Interviewer: The target is a bacterial 5-carboxymethyl-2-hydroxymuconate Delta-isomerase: MPQIAIEYSANLEGAFDPAALASALHATAAEAIGVELESCKTRLVPVERWVIGDGGPRHAMLHVDFRILSGRDQAAKTRLGEGLLARAAEALKGAEGRFDLQVTVEVHDLDRANYHKISLARAG

The starting binder is a nanobody: QVQLVESGGGLVQVGGSLRLSCVVSGSLFNNVELGWYRQAPGKRREMVADIYSDGDTFYAGSVKGRFTISRDNAKKTSYLQMNNVKPEDTGVYYCRLVRQRVYWGQGTQVTVSS

Predicted complex (target, then binder):
Amino acid sequence: MPQIAIEYSANLEGAFDPAALASALHATAAEAIGVELESCKTRLVPVERWVIGDGGPRHAMLHVDFRILSGRDQAAKTRLGEGLLARAAEALKGAEGRFDLQVTVEVHDLDRANYHKISLARAG
Amino acid sequence: QVQLVESGGGLVQVGGSLRLSCVVSGSLFNNVELGWYRQAPGKRREMVADIYSDGDTFYAGSVKGRFTISRDNAKKTSYLQMNNVKPEDTGVYYCRLVRQRVYWGQGTQVTVSS
Repeated sequence: MPQIAIEYSANLEGAFDPAALASALHATAAEAIGVELESCKTRLVPVERWVIGDGGPRHAMLHVDFRILSGRDQAAKTRLGEGLLARAAEALKGAEGRFDLQVTVEVHDLDRANYHKISLARAG
Repeated sequence: QVQLVESGGGLVQVGGSLRLSCVVSGSLFNNVELGWYRQAPGKRREMVADIYSDGDTFYAGSVKGRFTISRDNAKKTSYLQMNNVKPEDTGVYYCRLVRQRVYWGQGTQVTVSS
């Protein structure tokens, strides 16, 4: 059920491993809130055009939008958000010093009554 | 429009030296990051070196101490001096310019032979 987007300014390509970060976020969510690993879906979105602050080339960003079904309390969502941020910061450790880098995370509820899913089995 | 044209690639013996050049045409040479990336066969494009307008430089660990990036603002040119080259340095080298987007050159082949 988690719907996840990792958006990052394209100057960060080669500075971290986006797929490895996605896997780390999935593991963090499974541990923190008990979601099934197979239900976590991440889109990796390099942003081709960006303007941050004064528009200088040293600015970079990575943003995690992490959407989970409603029903968890705020303390659980806060612990999840802090864990996700720690994983993102760790993944970007090799980029330190090269960029004026901002890393952000948002945790949002999906409306449970309006979330629809089907799994389509491969025909045998 | 911004164009990046690499030159200076070719065949070089192990332990030898080669200098790559990238001429930038267009109006955007102030307040830009310039860099060199490379791609070996079957591998992803990787950072080799970056240089900012203030002169700060950054290098991949595999080339630190052997390669030097520099820039000549009057000629709008980025240079990569490759010394003590190794077989793993073989690949296509791409010039890169960053300002609110990424611009790439078409690449120049470097082949290290024994």

How does it sit?

Designer: Every structure and binding outcome here is computed, not measured. Numbering is sequential along each chain, not by an antibody scheme.

In the binder's CDR2 loop, Asp54 and Asp56 form salt bridges with target Arg58, and Asp50 forms one with target Arg98. Binder Tyr52 lies against target Pro57 and Arg58, while Phe58 and the framework's Met47 rest on target Arg98. In CDR3, Gln100 pairs backbone to backbone with target Trp50, which binder Val98 and Val102 also touch.

Interviewer: Would swapping the binder's aspartate 56 to threonine and glutamine 100 to glycine make binding worse or better?

Designer: Worse, by prediction. Threonine gives up the salt bridge to target Arg58. Glycine keeps the backbone bond to target Trp50 but loses Val51 and Gly55. Either loss could matter, and a new contact between binder Glu33 and target Pro57 doesn't compensate.

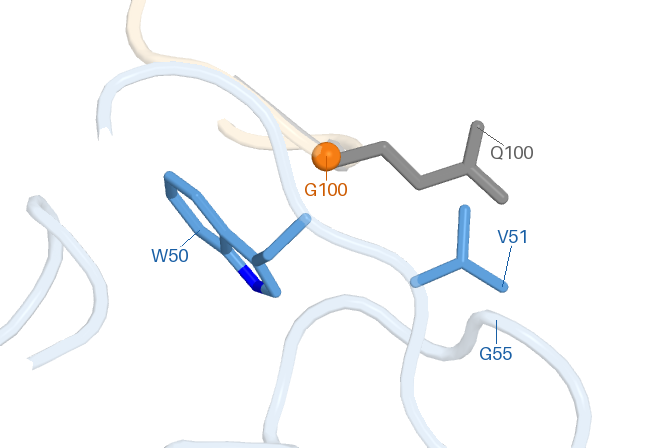
Glutamine 100 to glycine, with the old side chain gray, the new residue orange, and target Trp50, Val51 and Gly55 blue. These views use one predicted model apiece and draw its polar contacts as dashes; the description keeps to bonds found in a majority of the models.

Interviewer: With phenylalanine 58 to glutamine and arginine 96 to threonine, would the binder lose grip?

Designer: Yes, its predicted grip loosens greatly, and no reliable pose emerges. The swaps remove a ring lying on target Gly97 and Arg98 and a side chain hydrogen-bonded to the backbone of target Asn11. I can't separate their effects.

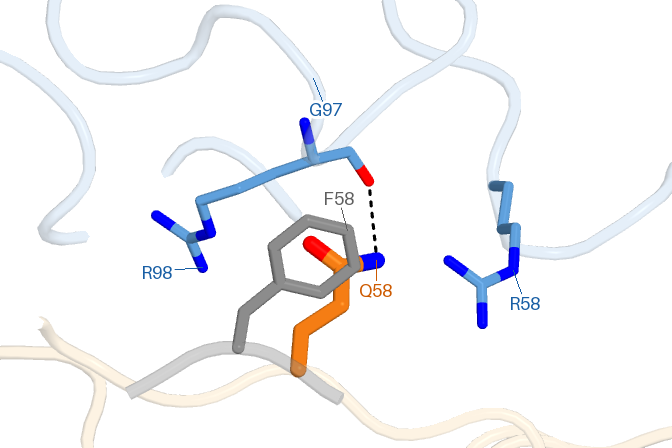
Phenylalanine 58 to glutamine, beside target Arg58, Gly97 and Arg98.

Interviewer: Is valine 102 to tyrosine an upgrade over the running best?

Designer: No, it's a large predicted downgrade. Valine fits against target Ala10 and Trp50, whereas with tyrosine the binder can't be placed with confidence. The ring is probably too bulky for that spot.

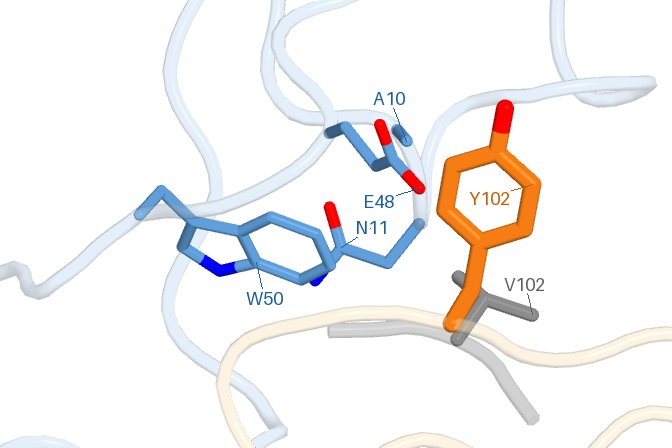
Valine 102 to tyrosine, near target Ala10, Asn11, Glu48 and Trp50.

Interviewer: Would threonine 57 to serine make binding worse or better?

Designer: Better, as modelled, so this variant becomes the running best. The swap removes a methyl group in CDR2, but neither residue makes a lasting contact with the target, so the contacts don't explain the gain.

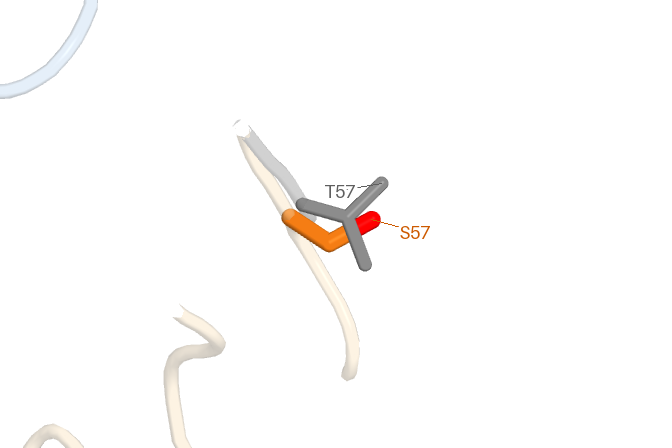
Threonine 57 to serine, with no target residue near enough to show.

Interviewer: Would a variant with phenylalanine 58 to leucine and glutamine 100 to serine lose grip?

Designer: Yes, the computed grip is far looser, and the pose becomes uncertain. Leucine lacks the flat face that meets target Gly97 and Arg98, and serine may be too short to reach target Val51 and Gly55.

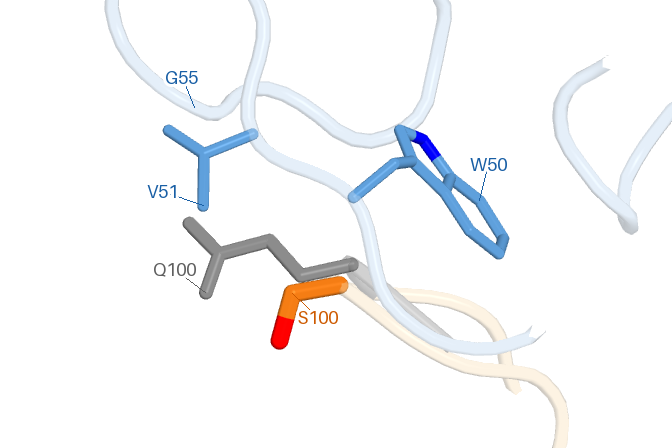
Glutamine 100 to serine, beside target Trp50, Val51 and Gly55.

Interviewer: Is valine 98 to lysine an upgrade?

Designer: No, it's predicted to be a steep downgrade, with no dependable pose. The binder's valine sits against target Asn11 and Trp50, where a long, charged side chain may find too little room or water.

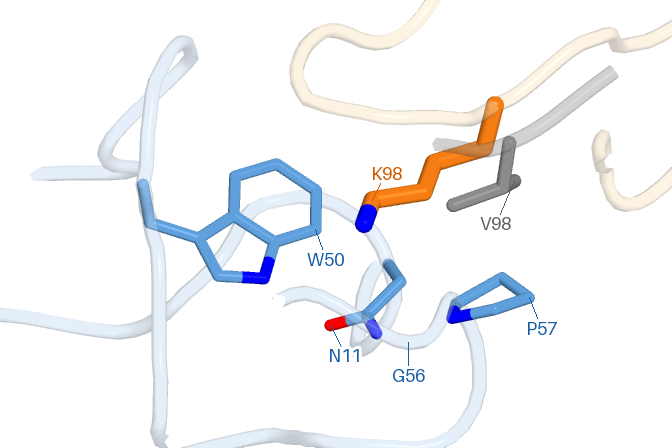
Valine 98 to lysine, near target Asn11, Trp50, Gly56 and Pro57.

Interviewer: Would glutamate 33 to tyrosine with aspartate 56 to asparagine bind worse or better?

Designer: Far worse, by prediction, and the binder's placement is unclear. The glutamate only grazes target Pro57, and a large ring might crowd that space. Asparagine keeps aspartate's shape but lacks the charge for a salt bridge with target Arg58. Either swap could be responsible.

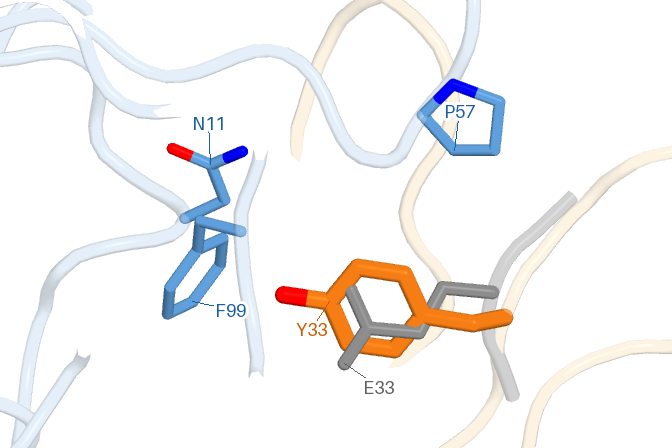
Glutamate 33 to tyrosine, beside target Asn11, Pro57 and Phe99.

Interviewer: Would phenylalanine 58 to tyrosine and glutamine 100 to asparagine cost any grip?

Designer: Yes, the modelled grip loosens. Tyrosine keeps the ring's packing and adds hydrogen bonds to target Arg58 and the Gly97 backbone. Asparagine, one carbon shorter than glutamine, keeps the backbone bond to target Trp50 but loses Val51 and Gly55. That makes the shortening the likelier cause, though it isn't isolated.

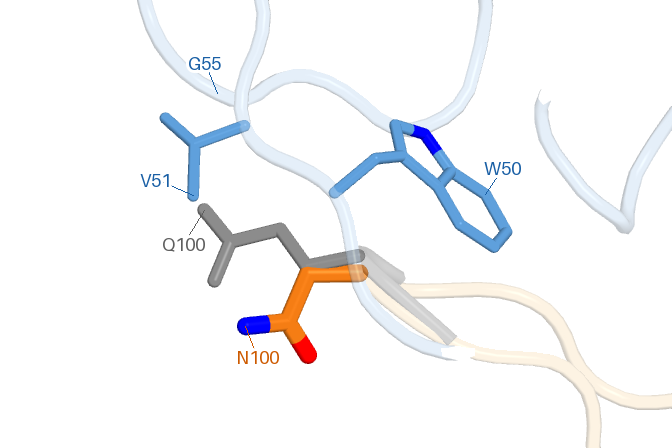
Glutamine 100 to asparagine, beside target Trp50, Val51 and Gly55.

Interviewer: Is arginine 101 to tyrosine with valine 102 to leucine an upgrade?

Designer: No, it's a major computed downgrade. Tyrosine stays against target Arg49 and removes a pairing of like charges, while leucine touches target Ala10, Asn11 and Trp50 just as valine does. Binder Arg44 even gains a hydrogen bond to the backbone of target Phe16. These contacts don't account for the drop.

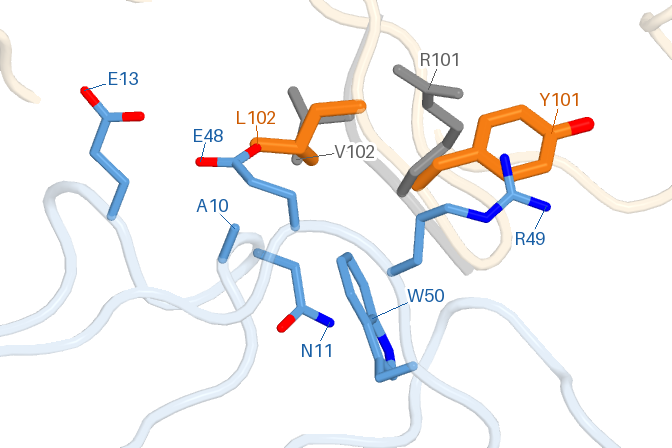
Arginine 101 to tyrosine and valine 102 to leucine, near target Ala10, Asn11, Arg49 and Trp50.

Interviewer: Would asparagine 31 to aspartate and arginine 101 to glutamine make binding worse or better?

Designer: Better, in the prediction, and both join Ser57 in the running best. Glutamine still lies against target Arg49, but offers a hydrogen bond where arginine brings a second positive charge. Binder Asp31 settles onto target Pro57, which asparagine only brushes. Relief of repulsion is plausible, though either swap may contribute.

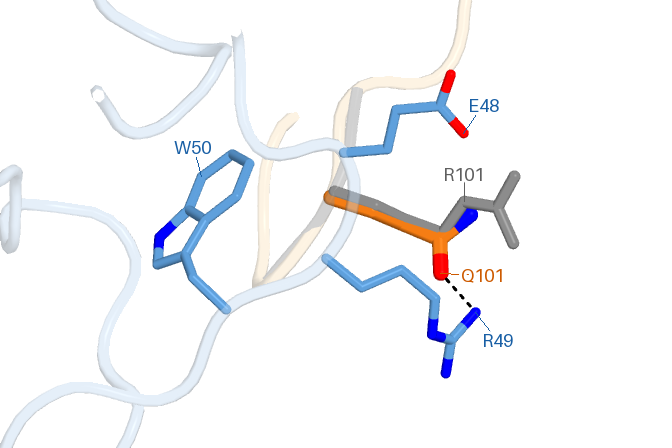
Arginine 101 to glutamine, beside target Glu48, Arg49 and Trp50.

Interviewer: With valine 32 to phenylalanine and tyrosine 52 to glycine, would it lose grip?

Designer: Yes, its expected grip loosens sharply. Phenylalanine, like valine, hardly reaches target Pro57. Glycine loses tyrosine's packing on target Pro57 and Arg58 and its hydrogen bond to the Arg98 backbone. Binder Asp54 and Asp56 also lose their salt bridges to target Arg58, although binder Glu33 gains one. The tyrosine may help hold that arginine in position.

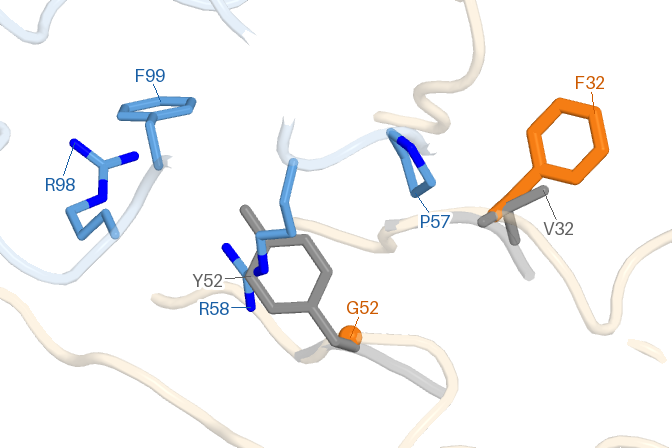
Valine 32 to phenylalanine and tyrosine 52 to glycine, near target Pro57, Arg58, Arg98 and Phe99.

Interviewer: Is glutamate 33 to glycine with aspartate 50 to proline an upgrade?

Designer: No, it's a large downgrade as modelled. Position 33 has little contact to lose, but target Arg98 loses its salt bridge with binder Asp50 and its hydrogen bonds with binder Tyr37 and Tyr52. Tyr37 bonds to the backbone of target Glu13 instead. Proline and glycine might also unsettle the binder's strands.

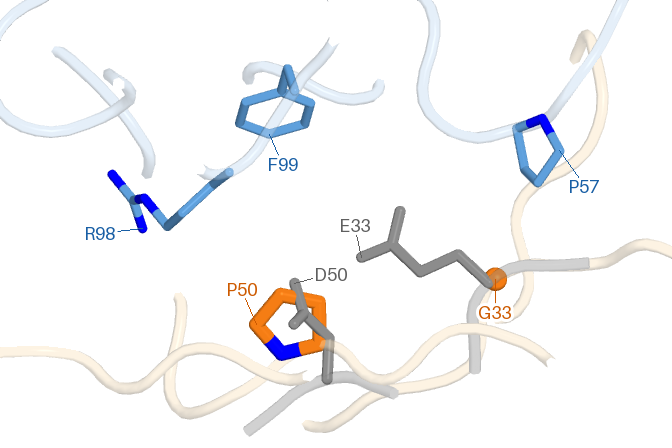
Glutamate 33 to glycine and aspartate 50 to proline, near target Pro57, Arg98 and Phe99.

Interviewer: Would aspartate 31 to glutamate and glutamine 100 to glutamate bind worse or better?

Designer: Much worse, by prediction. Binder Glu31 largely slips off target Pro57. Glu100 keeps the backbone pairing with target Trp50 but loses Val51 and the bond to the Gly55 backbone, perhaps because glutamate lacks glutamine's hydrogen-donating amide. Binder Tyr37 gains a bond to the backbone of target Glu13, which isn't enough.

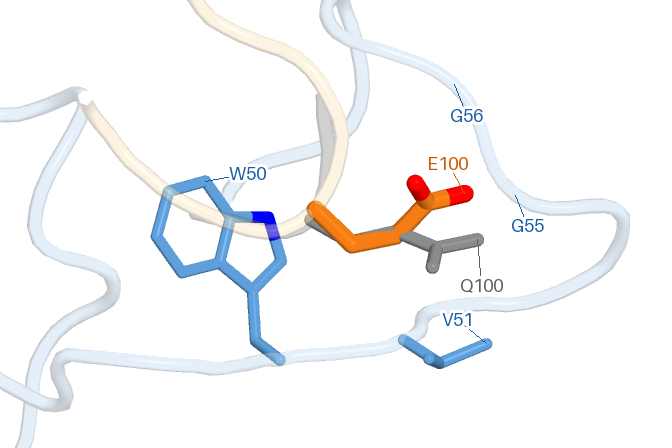
Glutamine 100 to glutamate, beside target Trp50, Val51, Gly55 and Gly56.

Interviewer: Would aspartate 50 to tyrosine and valine 102 to aspartate loosen the grip?

Designer: Yes, the predicted grip is far weaker, with no trustworthy pose. One swap removes the charge paired with target Arg98. The other puts a charge where valine meets target Ala10 and Trp50, a nonpolar patch unlikely to suit it.

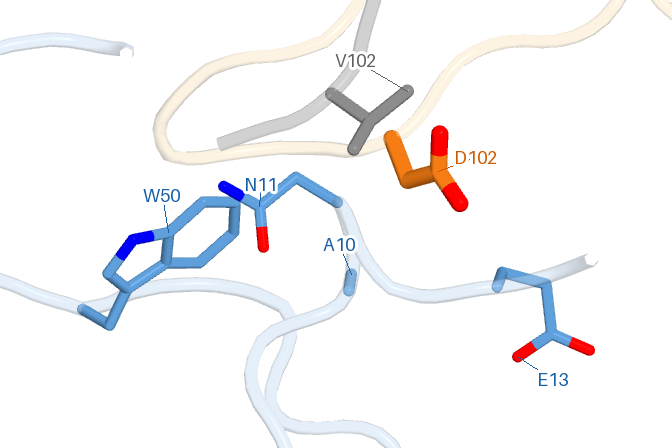
Valine 102 to aspartate, near target Ala10, Asn11, Glu13 and Trp50.

Interviewer: Is glutamate 33 to leucine with valine 98 to serine an upgrade?

Designer: Yes, it's a predicted upgrade, and both enter the running best. Leucine rests against target Phe99, which glutamate only skims, and a nonpolar side chain plausibly suits that ring better. Serine gives up valine's packing on target Asn11 and Trp50, while binder Gln100 gains packing on Trp50. Neither swap can take sole credit.

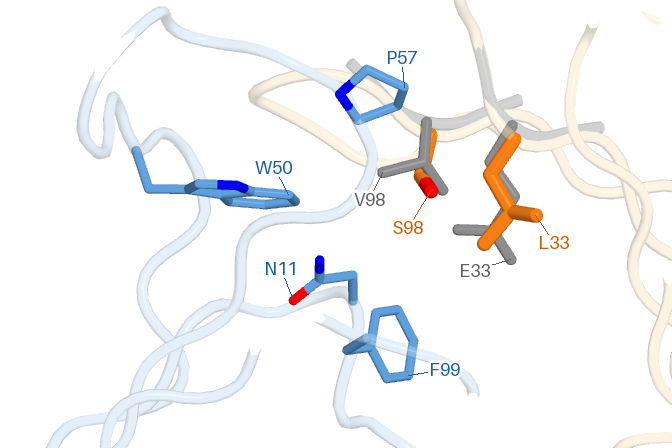
Glutamate 33 to leucine and valine 98 to serine, near target Asn11, Trp50, Pro57 and Phe99.

Interviewer: Would aspartate 50 to tryptophan and phenylalanine 58 to leucine make binding worse or better?

Designer: Far worse, as computed, and the pose shifts. Tryptophan trades the salt bridge with target Arg98 for contact with Ala10 through Glu13 and Phe99. Leucine keeps target Arg98 but exchanges Gly97 for Ala15. Binder Leu33 leaves target Phe99, and binder Tyr37 and Met47 leave target Arg98. The added bulk may push the binder out of a better arrangement.

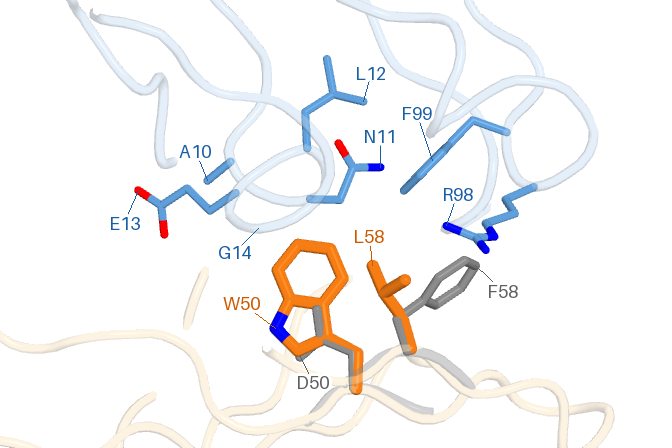
Aspartate 50 to tryptophan and phenylalanine 58 to leucine, with the old binder overlaid on the new pose, near target Ala10 through Gly14, Arg98 and Phe99.

Interviewer: With tyrosine 52 to isoleucine and glutamine 101 to glutamate, would it lose grip?

Designer: Yes, the modelled grip loosens a great deal. Glutamate turns the hydrogen bond with target Arg49 into a salt bridge, and binder Arg44 and Arg99 pick up contacts. Isoleucine, however, keeps only target Arg58, losing Pro57 and the bond to the Arg98 backbone. Losing tyrosine may outweigh the gains.

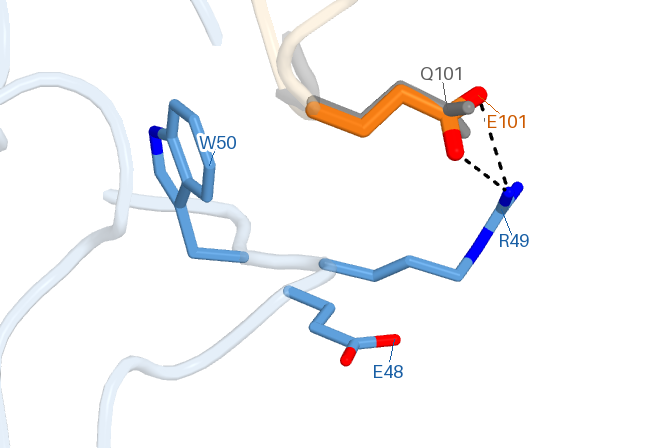
Glutamine 101 to glutamate, beside target Glu48, Arg49 and Trp50.

Interviewer: Is tyrosine 52 to glutamate with arginine 99 to leucine an upgrade?

Designer: No, it's a severe predicted downgrade. Glutamate forms a salt bridge with target Arg58 but loses tyrosine's hold on Pro57 and Arg98. Leucine trades a bond to the backbone of target Gly55 for contact with Pro57 and a bond from its own backbone to Trp50. Binder Leu33 moves from target Phe99 to Arg58, which gains binder Asp50 as a partner and loses Asp54. The new salt bridge seems to come at the expense of the existing network.

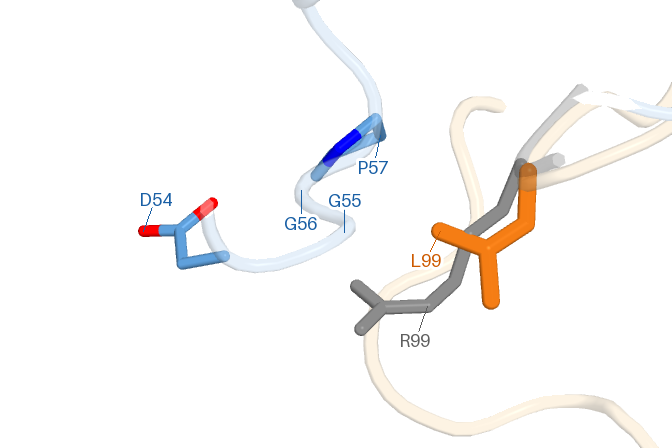
Arginine 99 to leucine, beside target Asp54, Gly55, Gly56 and Pro57.

Interviewer: Which design is best overall?

Designer: The one carrying asparagine 31 to aspartate, glutamate 33 to leucine, threonine 57 to serine, valine 98 to serine and arginine 101 to glutamine. It is predicted to bind far better than the start, with a confidently modelled interface.

Its sequence is: QVQLVESGGGLVQVGGSLRLSCVVSGSLFNDVLLGWYRQAPGKRREMVADIYSDGDSFYAGSVKGRFTISRDNAKKTSYLQMNNVKPEDTGVYYCRLSRQQVYWGQGTQVTVSS

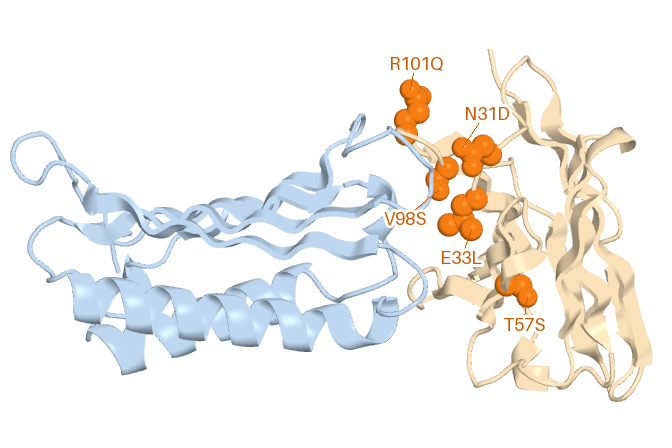
The whole final complex, with the target pale blue, the binder pale orange and the changed side chains as orange spheres.

Interviewer: What does this target want from a binder?

Designer: The predictions favor acids and aromatic rings around target Arg58 and Arg98: binder aspartates at 50, 54 and 56 for salt bridges, Tyr52 for packing and a hydrogen bond, and Phe58 for its flat face. Around target Trp50, they favor binder Gln100, with its reach and its amide, and a compact nonpolar Val102.

They also favor leucine at 33 against target Phe99, aspartate at 31 against target Pro57, and neutral glutamine at 101 beside target Arg49. Serine is preferred at binder position 57, for unclear reasons, and tolerated at 98.

They argue against lysine at binder position 98, bulk at 102, shortening Gln100, and giving up Tyr52 or Asp50, even for new contacts. Most swaps come in pairs, so apart from the single changes at 57, 98 and 102, each position's preference remains an inference.